The target is a CEPU-1-like protein from the coral Acropora digitifera, and the sequence used may be just one domain of it. The binder is a 118-residue nanobody, with both chains numbered sequentially rather than by an antibody scheme.

Target: MPNITWTRLSDNSVVIMPLTDIRRQDAGKYRCTADNGIVSPANKDVWIVVQYPVEAIGFGENATVPQGGNKRFSCPVVGNPKPNISWYRGSEVSETQIFSGEKLEARESGCYTCVASNSVGKSVCITQCLEKSLPEH

Starting nanobody: QVQLQESGGGLVQAGGSLRLSCAASGYTGTFHVMGWYRQAPGKEREFVAAISRYGYTYYADSVKGRFTISRDNAKNTVYLQMNSLKPEDTAVYYCAASKDNNPNDPYWGQGTQVTVSS

This is the structural model for those sequences.
């Protein structure tokens, strides 16, 4: 009669399967080991994937930089699958996307909106504005 | 209605530590995102840290590795543990929170002064 052991490979702890009350932190690689003490143990690996919609983990914020300076904005979101991030000029999603990626280099005063989406739920929009300060007298 | 109240500010020597707290009242749900901003004299308010209701964290580069944000959802309270404080951390620290997955119009606290002497 083989002895069946499940191991969470992230920390090598023994776990009881099936997992109950699965949380995002339970995602990862798990190993099933069957050992009857007579032949070499057999292994099978399983990935537990926990999907969830895009969520904001930060706020829209304004920045002020000196003339000649730039600001690199990020879109502070999480999600699984990893969110796709698109950037638009203005406080709303406009017809014209200006950039796709996690960080936008903003060179002109004004507002920039990131739209983060995945296949699980609704998109999240975060608006961040740049003001370039005028020279002091 | 929703009110945020910061506490734990004060005067501390460089290298020291402080722990800020911010308790929300007037709302019985769980805030989606809670966080901290700061404003030094003569400067614009800047982002410090935020934490989602599920524990995901985001930090400004200037505080990574020194500050730790945490929250207690049952108490609608967010904390900021500030270690290895520097004079440039001197600011009024403001708590912020939003009820839903819309971070564009958060509720703001009154602020608490943190002063780091050299």
């Amino acid at each position: 009669m083989p002895n069946i052991t499940w191991t969470r490979l992230s920390d090598n702890s023994v776990v009881i399967m099936p997992l109950t009350d699965i949380r995002r932190q339970d995602a990862g690689k798990y190993r099933c080991t069957a050992d009857n003490g007579i032949v070499s143990p057999a292994n099978k690996d399983v990935w537990i994937v926990v999907q969830y919609p895009v969520e904001a983990i930060g706020f829209g914020e304004n920045a002020t930089v000196p003339q000649g300076g730039n600001k690199r904005f990020s879109c502070p979101v999480v999600g699984n699958p990893k969110p796709n991030i698109s950037w638009y000029r203005g406080s709303e999603v406009s017809e014209t996307q200006i950039f796709s990626g996690e960080k936008l280099e903003a060179r002109e005063s004004g507002c920039y909106t990131c739209v983060a989406s995945n296949s699980v739920g609704k998109s999240v929009c975060i608006t961040q504005c740049l003001e370039k300060s005028l020279p002091e007298h | 209605q929703v009110q945020l109240q910061e506490s734990g500010g004060g005067l501390v020597q460089a290298g020291g530590s402080l722990r800020l707290s911010c308790a929300a009242s007037g709302y019985t749900g769980t805030f989606h995102v809670m966080g901290w901003y700061r404003q030094a004299p003569g400067k614009e308010r800047e982002f410090v840290a935020a934490i989602s209701r599920y524990g995901y964290t985001y930090y400004a580069d200037s505080v990574k590795g020194r500050f730790t944000i945490s929250r207690d959802n049952a108490k609608n309270t967010v904390y900021l543990q500030m270690n290895s404080l520097k004079p440039e951390d001197t600011a009024v620290y403001y708590c912020a929170a939003s009820k839903d997955n819309n971070p564009n119009d958060p509720y703001w606290g009154q602020g608490t002064q943190v002063t780091v002497s050299s």

The site centers on target residues Glu55 to Glu61, which are mostly loop. A strand carrying Val124 to Thr127 borders it on one side, and Arg24 and Val78 on the other. Every structure and outcome here is a computational prediction, untested by experiment.

The first variant, N101V in CDR3, is predicted to boost binding. Asn101 hydrogen-bonds to the target backbone at Val54 and Ala56 and rests against Glu55, whereas valine only grazes target Ala56 and Val124. The binder's neighboring Asn102, however, gains a hydrogen bond to the backbone of target Cys125. Releasing one polar attachment may let the loop settle better against the strand. This variant becomes the baseline.

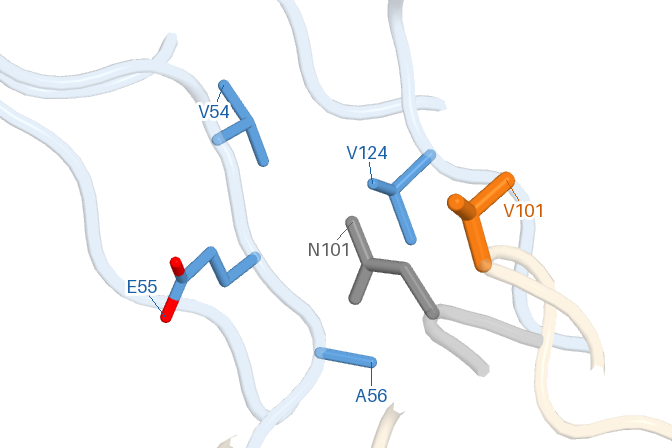
N101V near target Val54, Glu55, Ala56 and Val124, with the old side chain gray, the new one orange and target residues blue. Here and below, any dashes link polar atoms that lie close in one sampled model; the text goes by what most predictions agree on, which may be fewer bonds.

V33F, in CDR1, is predicted to destabilize the complex. Val33 touches target Phe59, and the larger ring reaches Ile57 and Gly58 as well. But the binder's Tyr54 loses target Glu55 as CDR2 picks up contacts with Arg23 and Arg24, suggesting that the added bulk shifts the nanobody. Valine stays.

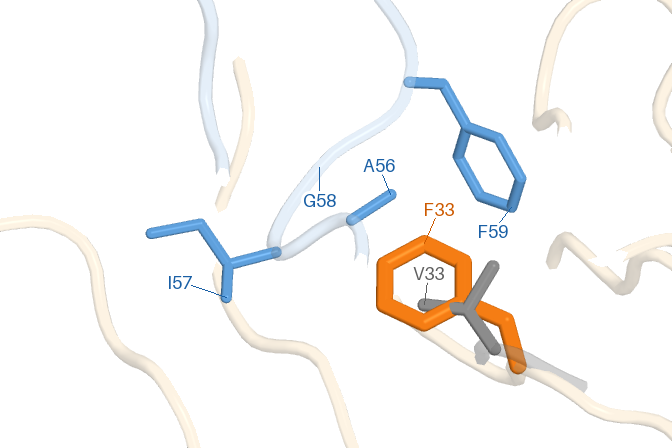
V33F beside target Ala56, Ile57, Gly58 and Phe59.

With H32Y in CDR1 and Y56F in CDR2, computed binding goes up. Neither residue at 32 holds a steady target contact. Tyr56 lies against target Arg24, while phenylalanine also reaches Tyr52 and Val78, a fairly hydrophobic patch suited to a bare ring. The binder's Pro103 also regains a backbone hydrogen bond with target Gly60. The pair cannot be separated here, and both enter the baseline.

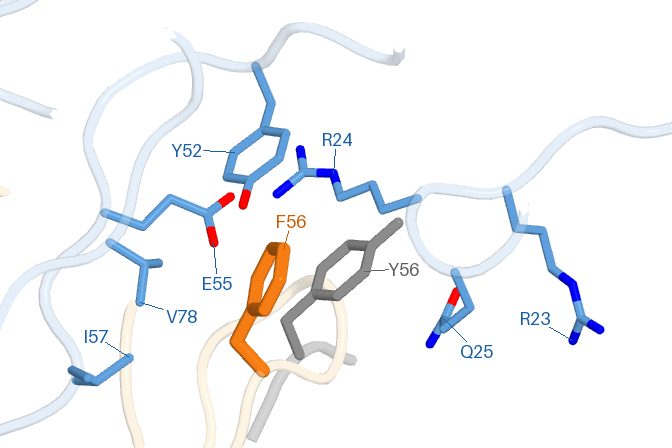
Y56F among target Arg24, Tyr52, Glu55, Ile57 and Val78.

Combining S52R in CDR2 with A97V in CDR3 gives a far poorer predicted binder. In the baseline, Ser52 hydrogen-bonds to target Glu55 and Ala97 brushes target Phe59. The variant cannot be placed reliably, so there are no new contacts to interpret. Both mutations add bulk near the target, and either could be responsible.

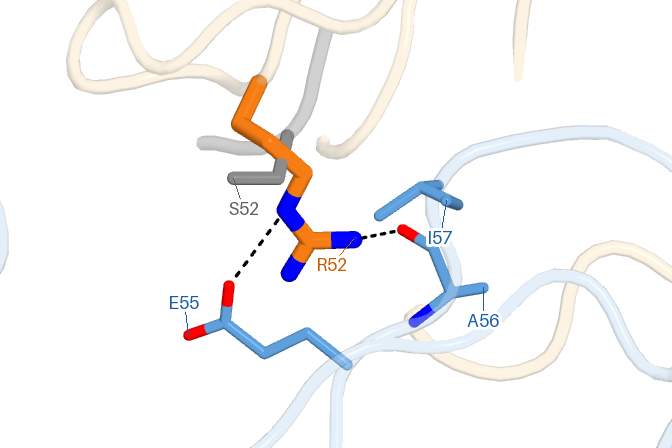
S52R with target Glu55, Ala56 and Ile57.

N102R, in CDR3, is computed to be strongly unfavorable. Asn102 sits against target Cys125 and hydrogen-bonds to its backbone, while arginine leaves the binding arrangement uncertain. A short amide probably suits this strand better than a long, charged side chain.

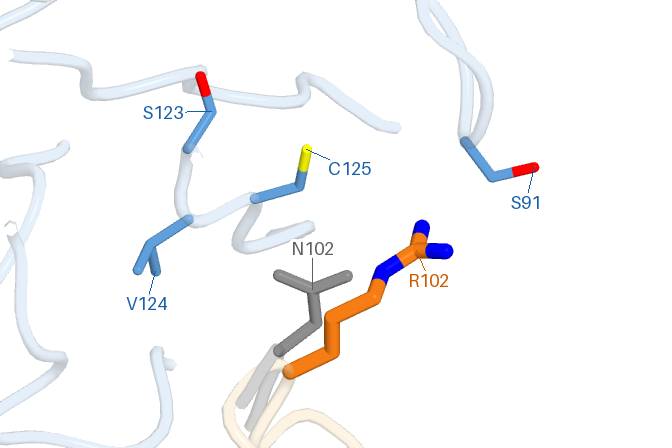
N102R with target Ser91, Ser123, Val124 and Cys125.

Y58N, in CDR2, is predicted to stabilize the complex. Tyr58 simply leans on target Ile57. Asparagine keeps that contact and adds a hydrogen bond to the Ile57 backbone, which plausibly outweighs the loss of the ring. Asn58 joins the baseline.

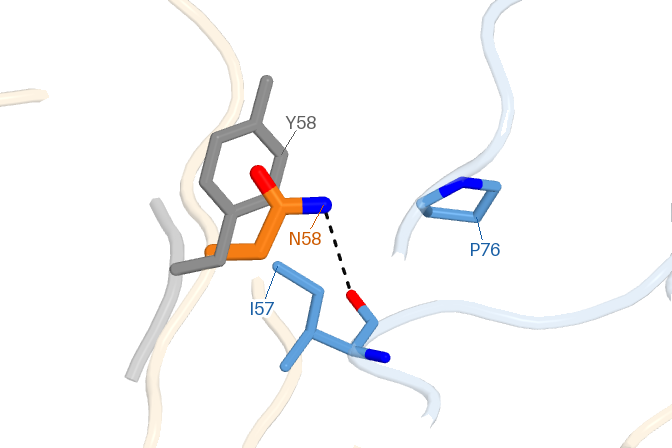
Y58N beside target Ile57 and Pro76.

For P103L, in CDR3, computed binding goes down sharply. Pro103 nestles among target Ala56, Phe59 and Ile126, and its backbone pairs with Gly60. Leucine keeps only Phe59 and Ile126, and the binder's Asn102 loses its hold on target Cys125. Proline's compact, rigid ring probably shapes the loop to meet both target segments at once.

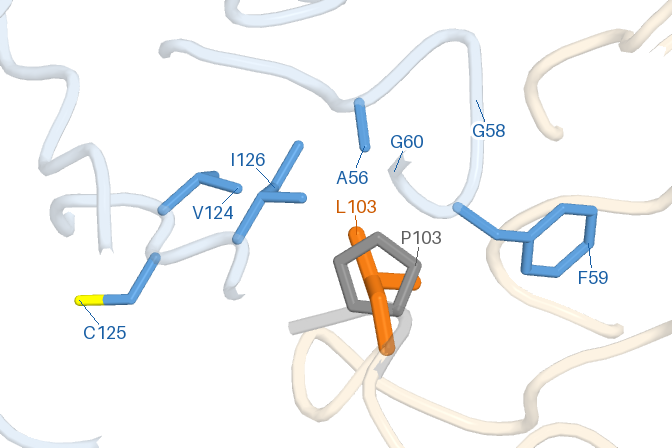
P103L among target Ala56, Phe59, Gly60, Cys125 and Ile126.

S52H is predicted to diminish binding greatly. In the current baseline, Ser52 only skims target Glu55, Ala56 and Ile57. Histidine presses against Glu55 and hydrogen-bonds to it, but the backbone bond between binder Pro103 and target Gly60 disappears. The larger side chain seems to buy a local contact at the expense of the overall fit.

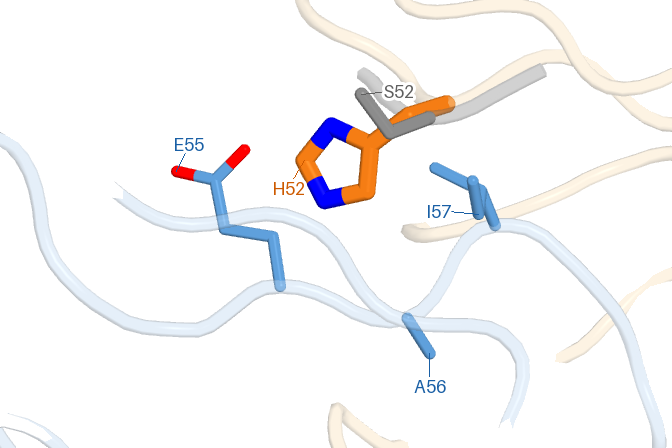
S52H beside target Glu55, Ala56 and Ile57.

Together, A50D and T57A in CDR2 are predicted to destabilize the complex severely. Ala50 lightly touches target Ile57 to Phe59, while aspartate pushes against Gly58 and Phe59 and hydrogen-bonds to the Phe59 backbone. Position 57 loses its faint contact with target Ile57, and the binder's Phe56 loses target Arg24 and Tyr52. Burying a charge beside Phe59 could be costly, though neither mutation is tested alone.

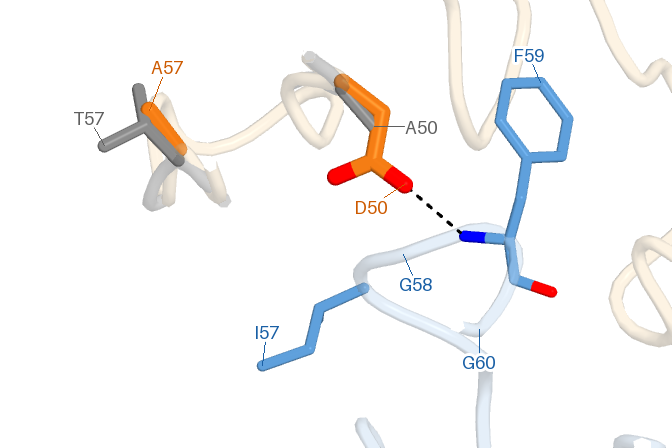
A50D and T57A near target Ile57 to Gly60, with the old binder overlaid on the new pose.

V33F, tried on the current baseline, makes a much poorer predicted binder. Val33 now fits against target Ala56, Ile57 and Phe59, whereas phenylalanine meets only Gly58, and the bond from binder Pro103 to target Gly60 is lost. In both backgrounds, the ring appears too large to sit here without disturbing other contacts.

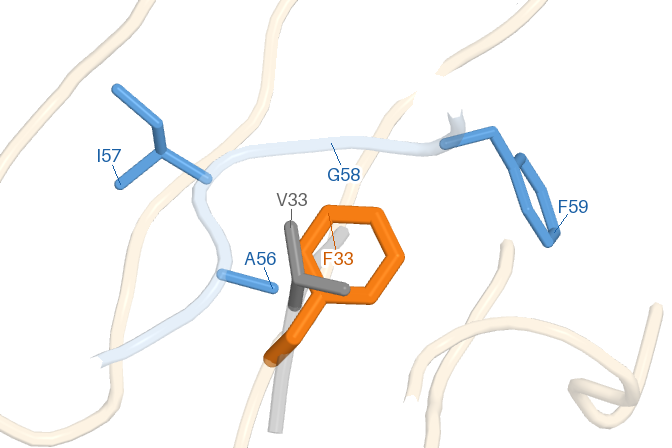
V33F with target Ala56, Ile57, Gly58 and Phe59.

With S52L, computed binding goes down steeply. Leucine lies more firmly against target Glu55 and Ile57 than serine does, but the binder's Val33, Glu44 and Tyr54 lose contacts with target Ile57, Thr64 and Glu55, respectively. Since polar and hydrophobic replacements both fare badly, size is the likely problem at position 52.

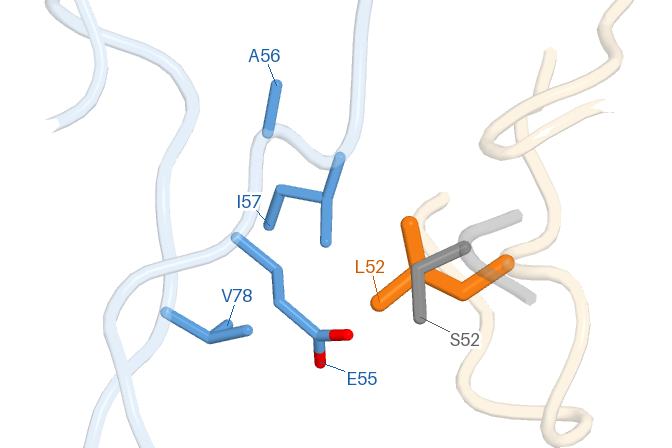
S52L among target Glu55, Ala56, Ile57 and Val78.

Y54R with G55R, both in CDR2, leaves predicted binding about the same. Tyr54 rests on target Glu55, while arginine forms a salt bridge with it and also touches Pro53. Arg55 grazes target Arg24, where glycine had no steady contact. The salt bridge may be too exposed to help, or nearby like charges may offset it. The baseline is kept.

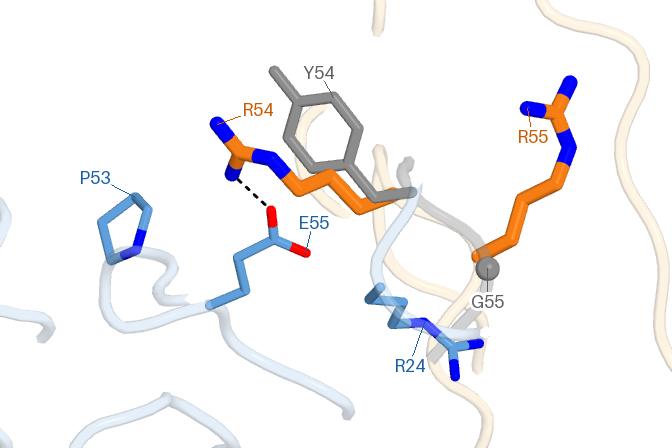
Y54R and G55R near target Arg24, Pro53 and Glu55.

Restoring two starting residues with F56Y and N58Y is computed to be highly unfavorable. Position 56 keeps target Arg24 but loses Tyr52 and Val78. Position 58 still touches target Ile57 but gives up the backbone hydrogen bond, and the binder's Glu44 loses its bond to target Thr64. This pair alone cannot show which reversal costs more.

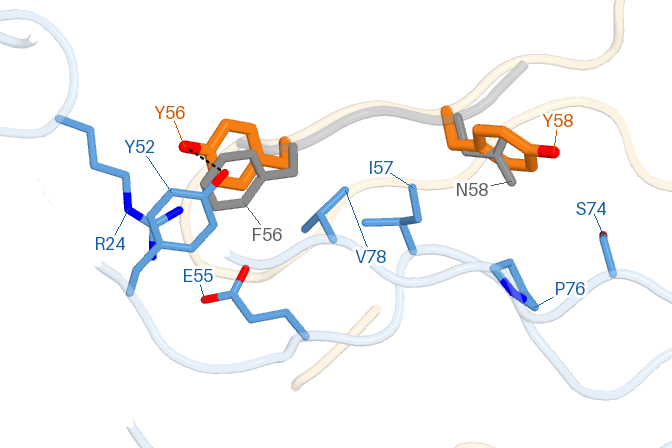
F56Y and N58Y among target Arg24, Tyr52, Ile57, Pro76 and Val78.

F56W has little effect on computed binding. Tryptophan covers the same target residues as phenylalanine, Arg24, Tyr52 and Val78. The patch apparently has room for a larger ring without rewarding it, and Phe56 remains.

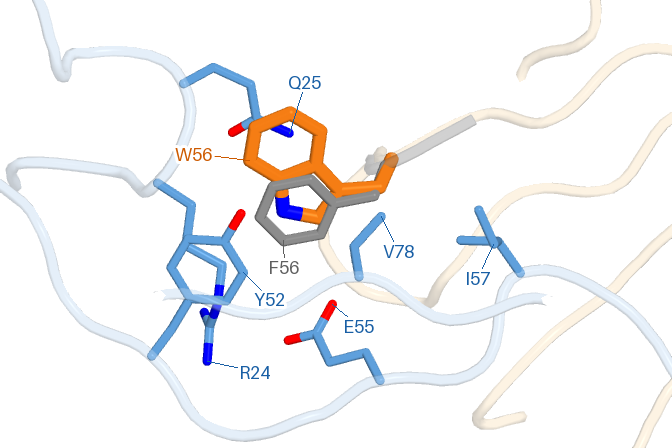
F56W among target Arg24, Tyr52, Glu55 and Val78.

Y54F is computed to be roughly neutral. Phenylalanine keeps tyrosine's contact with target Glu55 and adds one with Arg24, so the hydroxyl appears dispensable. The baseline retains Tyr54.

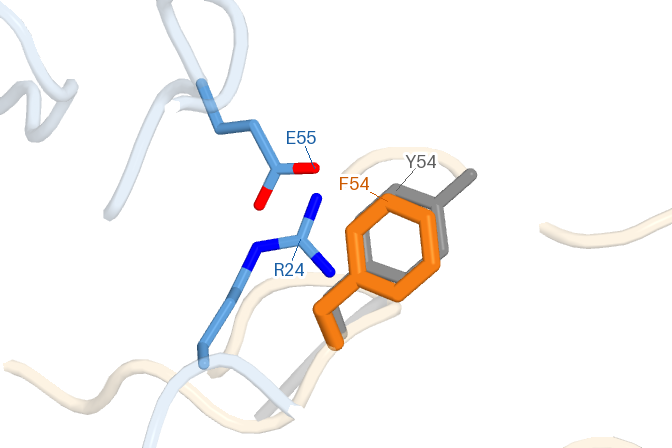
Y54F beside target Arg24 and Glu55.

Pairing F56N with P106I in CDR3 yields a comparable predicted binder. Asn56 gives up target Arg24 and Tyr52, keeps Val78 and hydrogen-bonds to Glu55. Ile106 lies against target Phe59 as proline did, and the binder's framework Arg45 gains a salt bridge with target Glu61. New polar contacts may compensate for the lost ring. Neither mutation is kept.

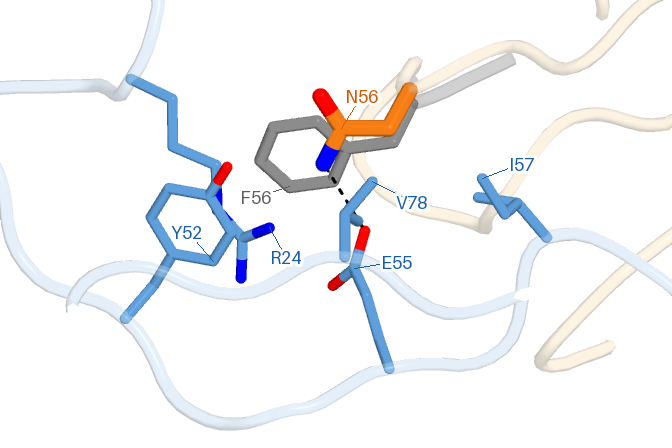
F56N among target Arg24, Tyr52, Glu55 and Val78.

After V101A, computed binding is essentially unchanged. Alanine, like valine, only brushes target Ala56 and Val124. The earlier gain at this position therefore probably comes from removing asparagine rather than from valine's packing. Val101 stays.

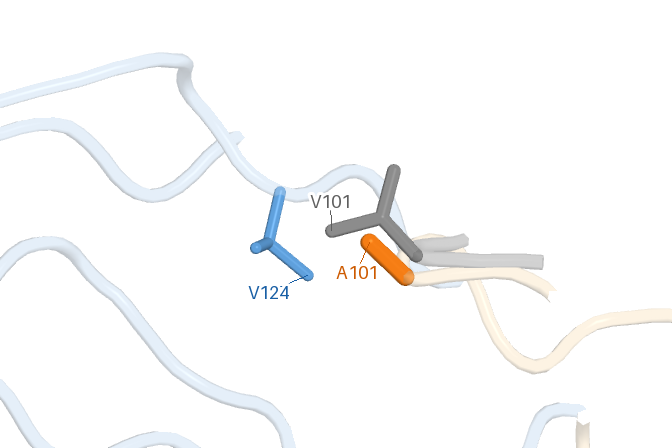
V101A near target Val124.

F56Y on its own neither boosts nor diminishes predicted binding appreciably. Tyrosine keeps phenylalanine's contacts with target Arg24 and Val78 but loses Tyr52, and is not adopted. This points to N58Y as the main cost of the double reversal. It also cautions against crediting Y56F alone for the gain it shared with H32Y.

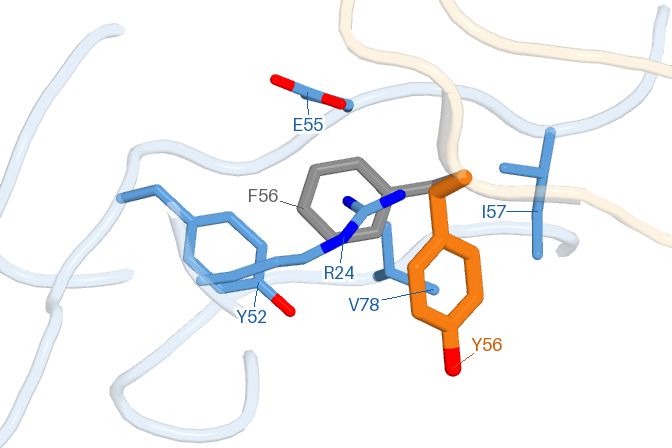
F56Y among target Arg24, Tyr52, Glu55 and Val78.

The best design overall carries H32Y, Y56F, Y58N and N101V. It is a far better predicted binder than the starting nanobody, and its interface is modelled with confidence.

Final nanobody: QVQLQESGGGLVQAGGSLRLSCAASGYTGTFYVMGWYRQAPGKEREFVAAISRYGFTNYADSVKGRFTISRDNAKNTVYLQMNSLKPEDTAVYYCAASKDVNPNDPYWGQGTQVTVSS

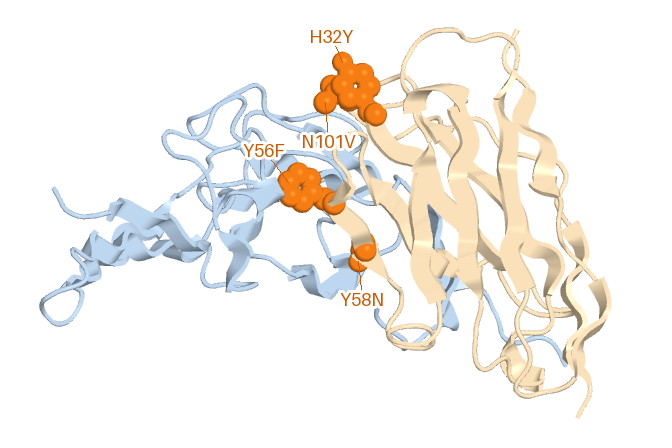
The final complex, with the target pale blue, the binder pale orange and side chains that differ from the start shown as orange spheres.

For this target, the predictions favor a binder that surrounds Phe59 with compact side chains and hydrogen-bonds to the nearby backbone. The binder's Val33, Ala96, Pro103 and Pro106, along with framework Tyr37, enclose target Phe59, and Pro103 also pairs with the Gly60 backbone. Short amides supply further backbone bonds: Asn58 to target Ile57, Asn102 to Cys125, and Asn104 to Cys125 and Thr127. Framework Glu44 adds hydrogen bonds to target Thr64.

Position 101 does best with a small nonpolar residue. Positions 54 and 56 are more forgiving, accepting several aromatic rings and, in paired mutations, polar residues. The predictions argue against bulk at 33 and 52, tyrosine at 58, arginine at 102 and leucine in place of Pro103, and less certainly against a charge at 50. A new contact is worth little here if it displaces the close fit around the target's central loop.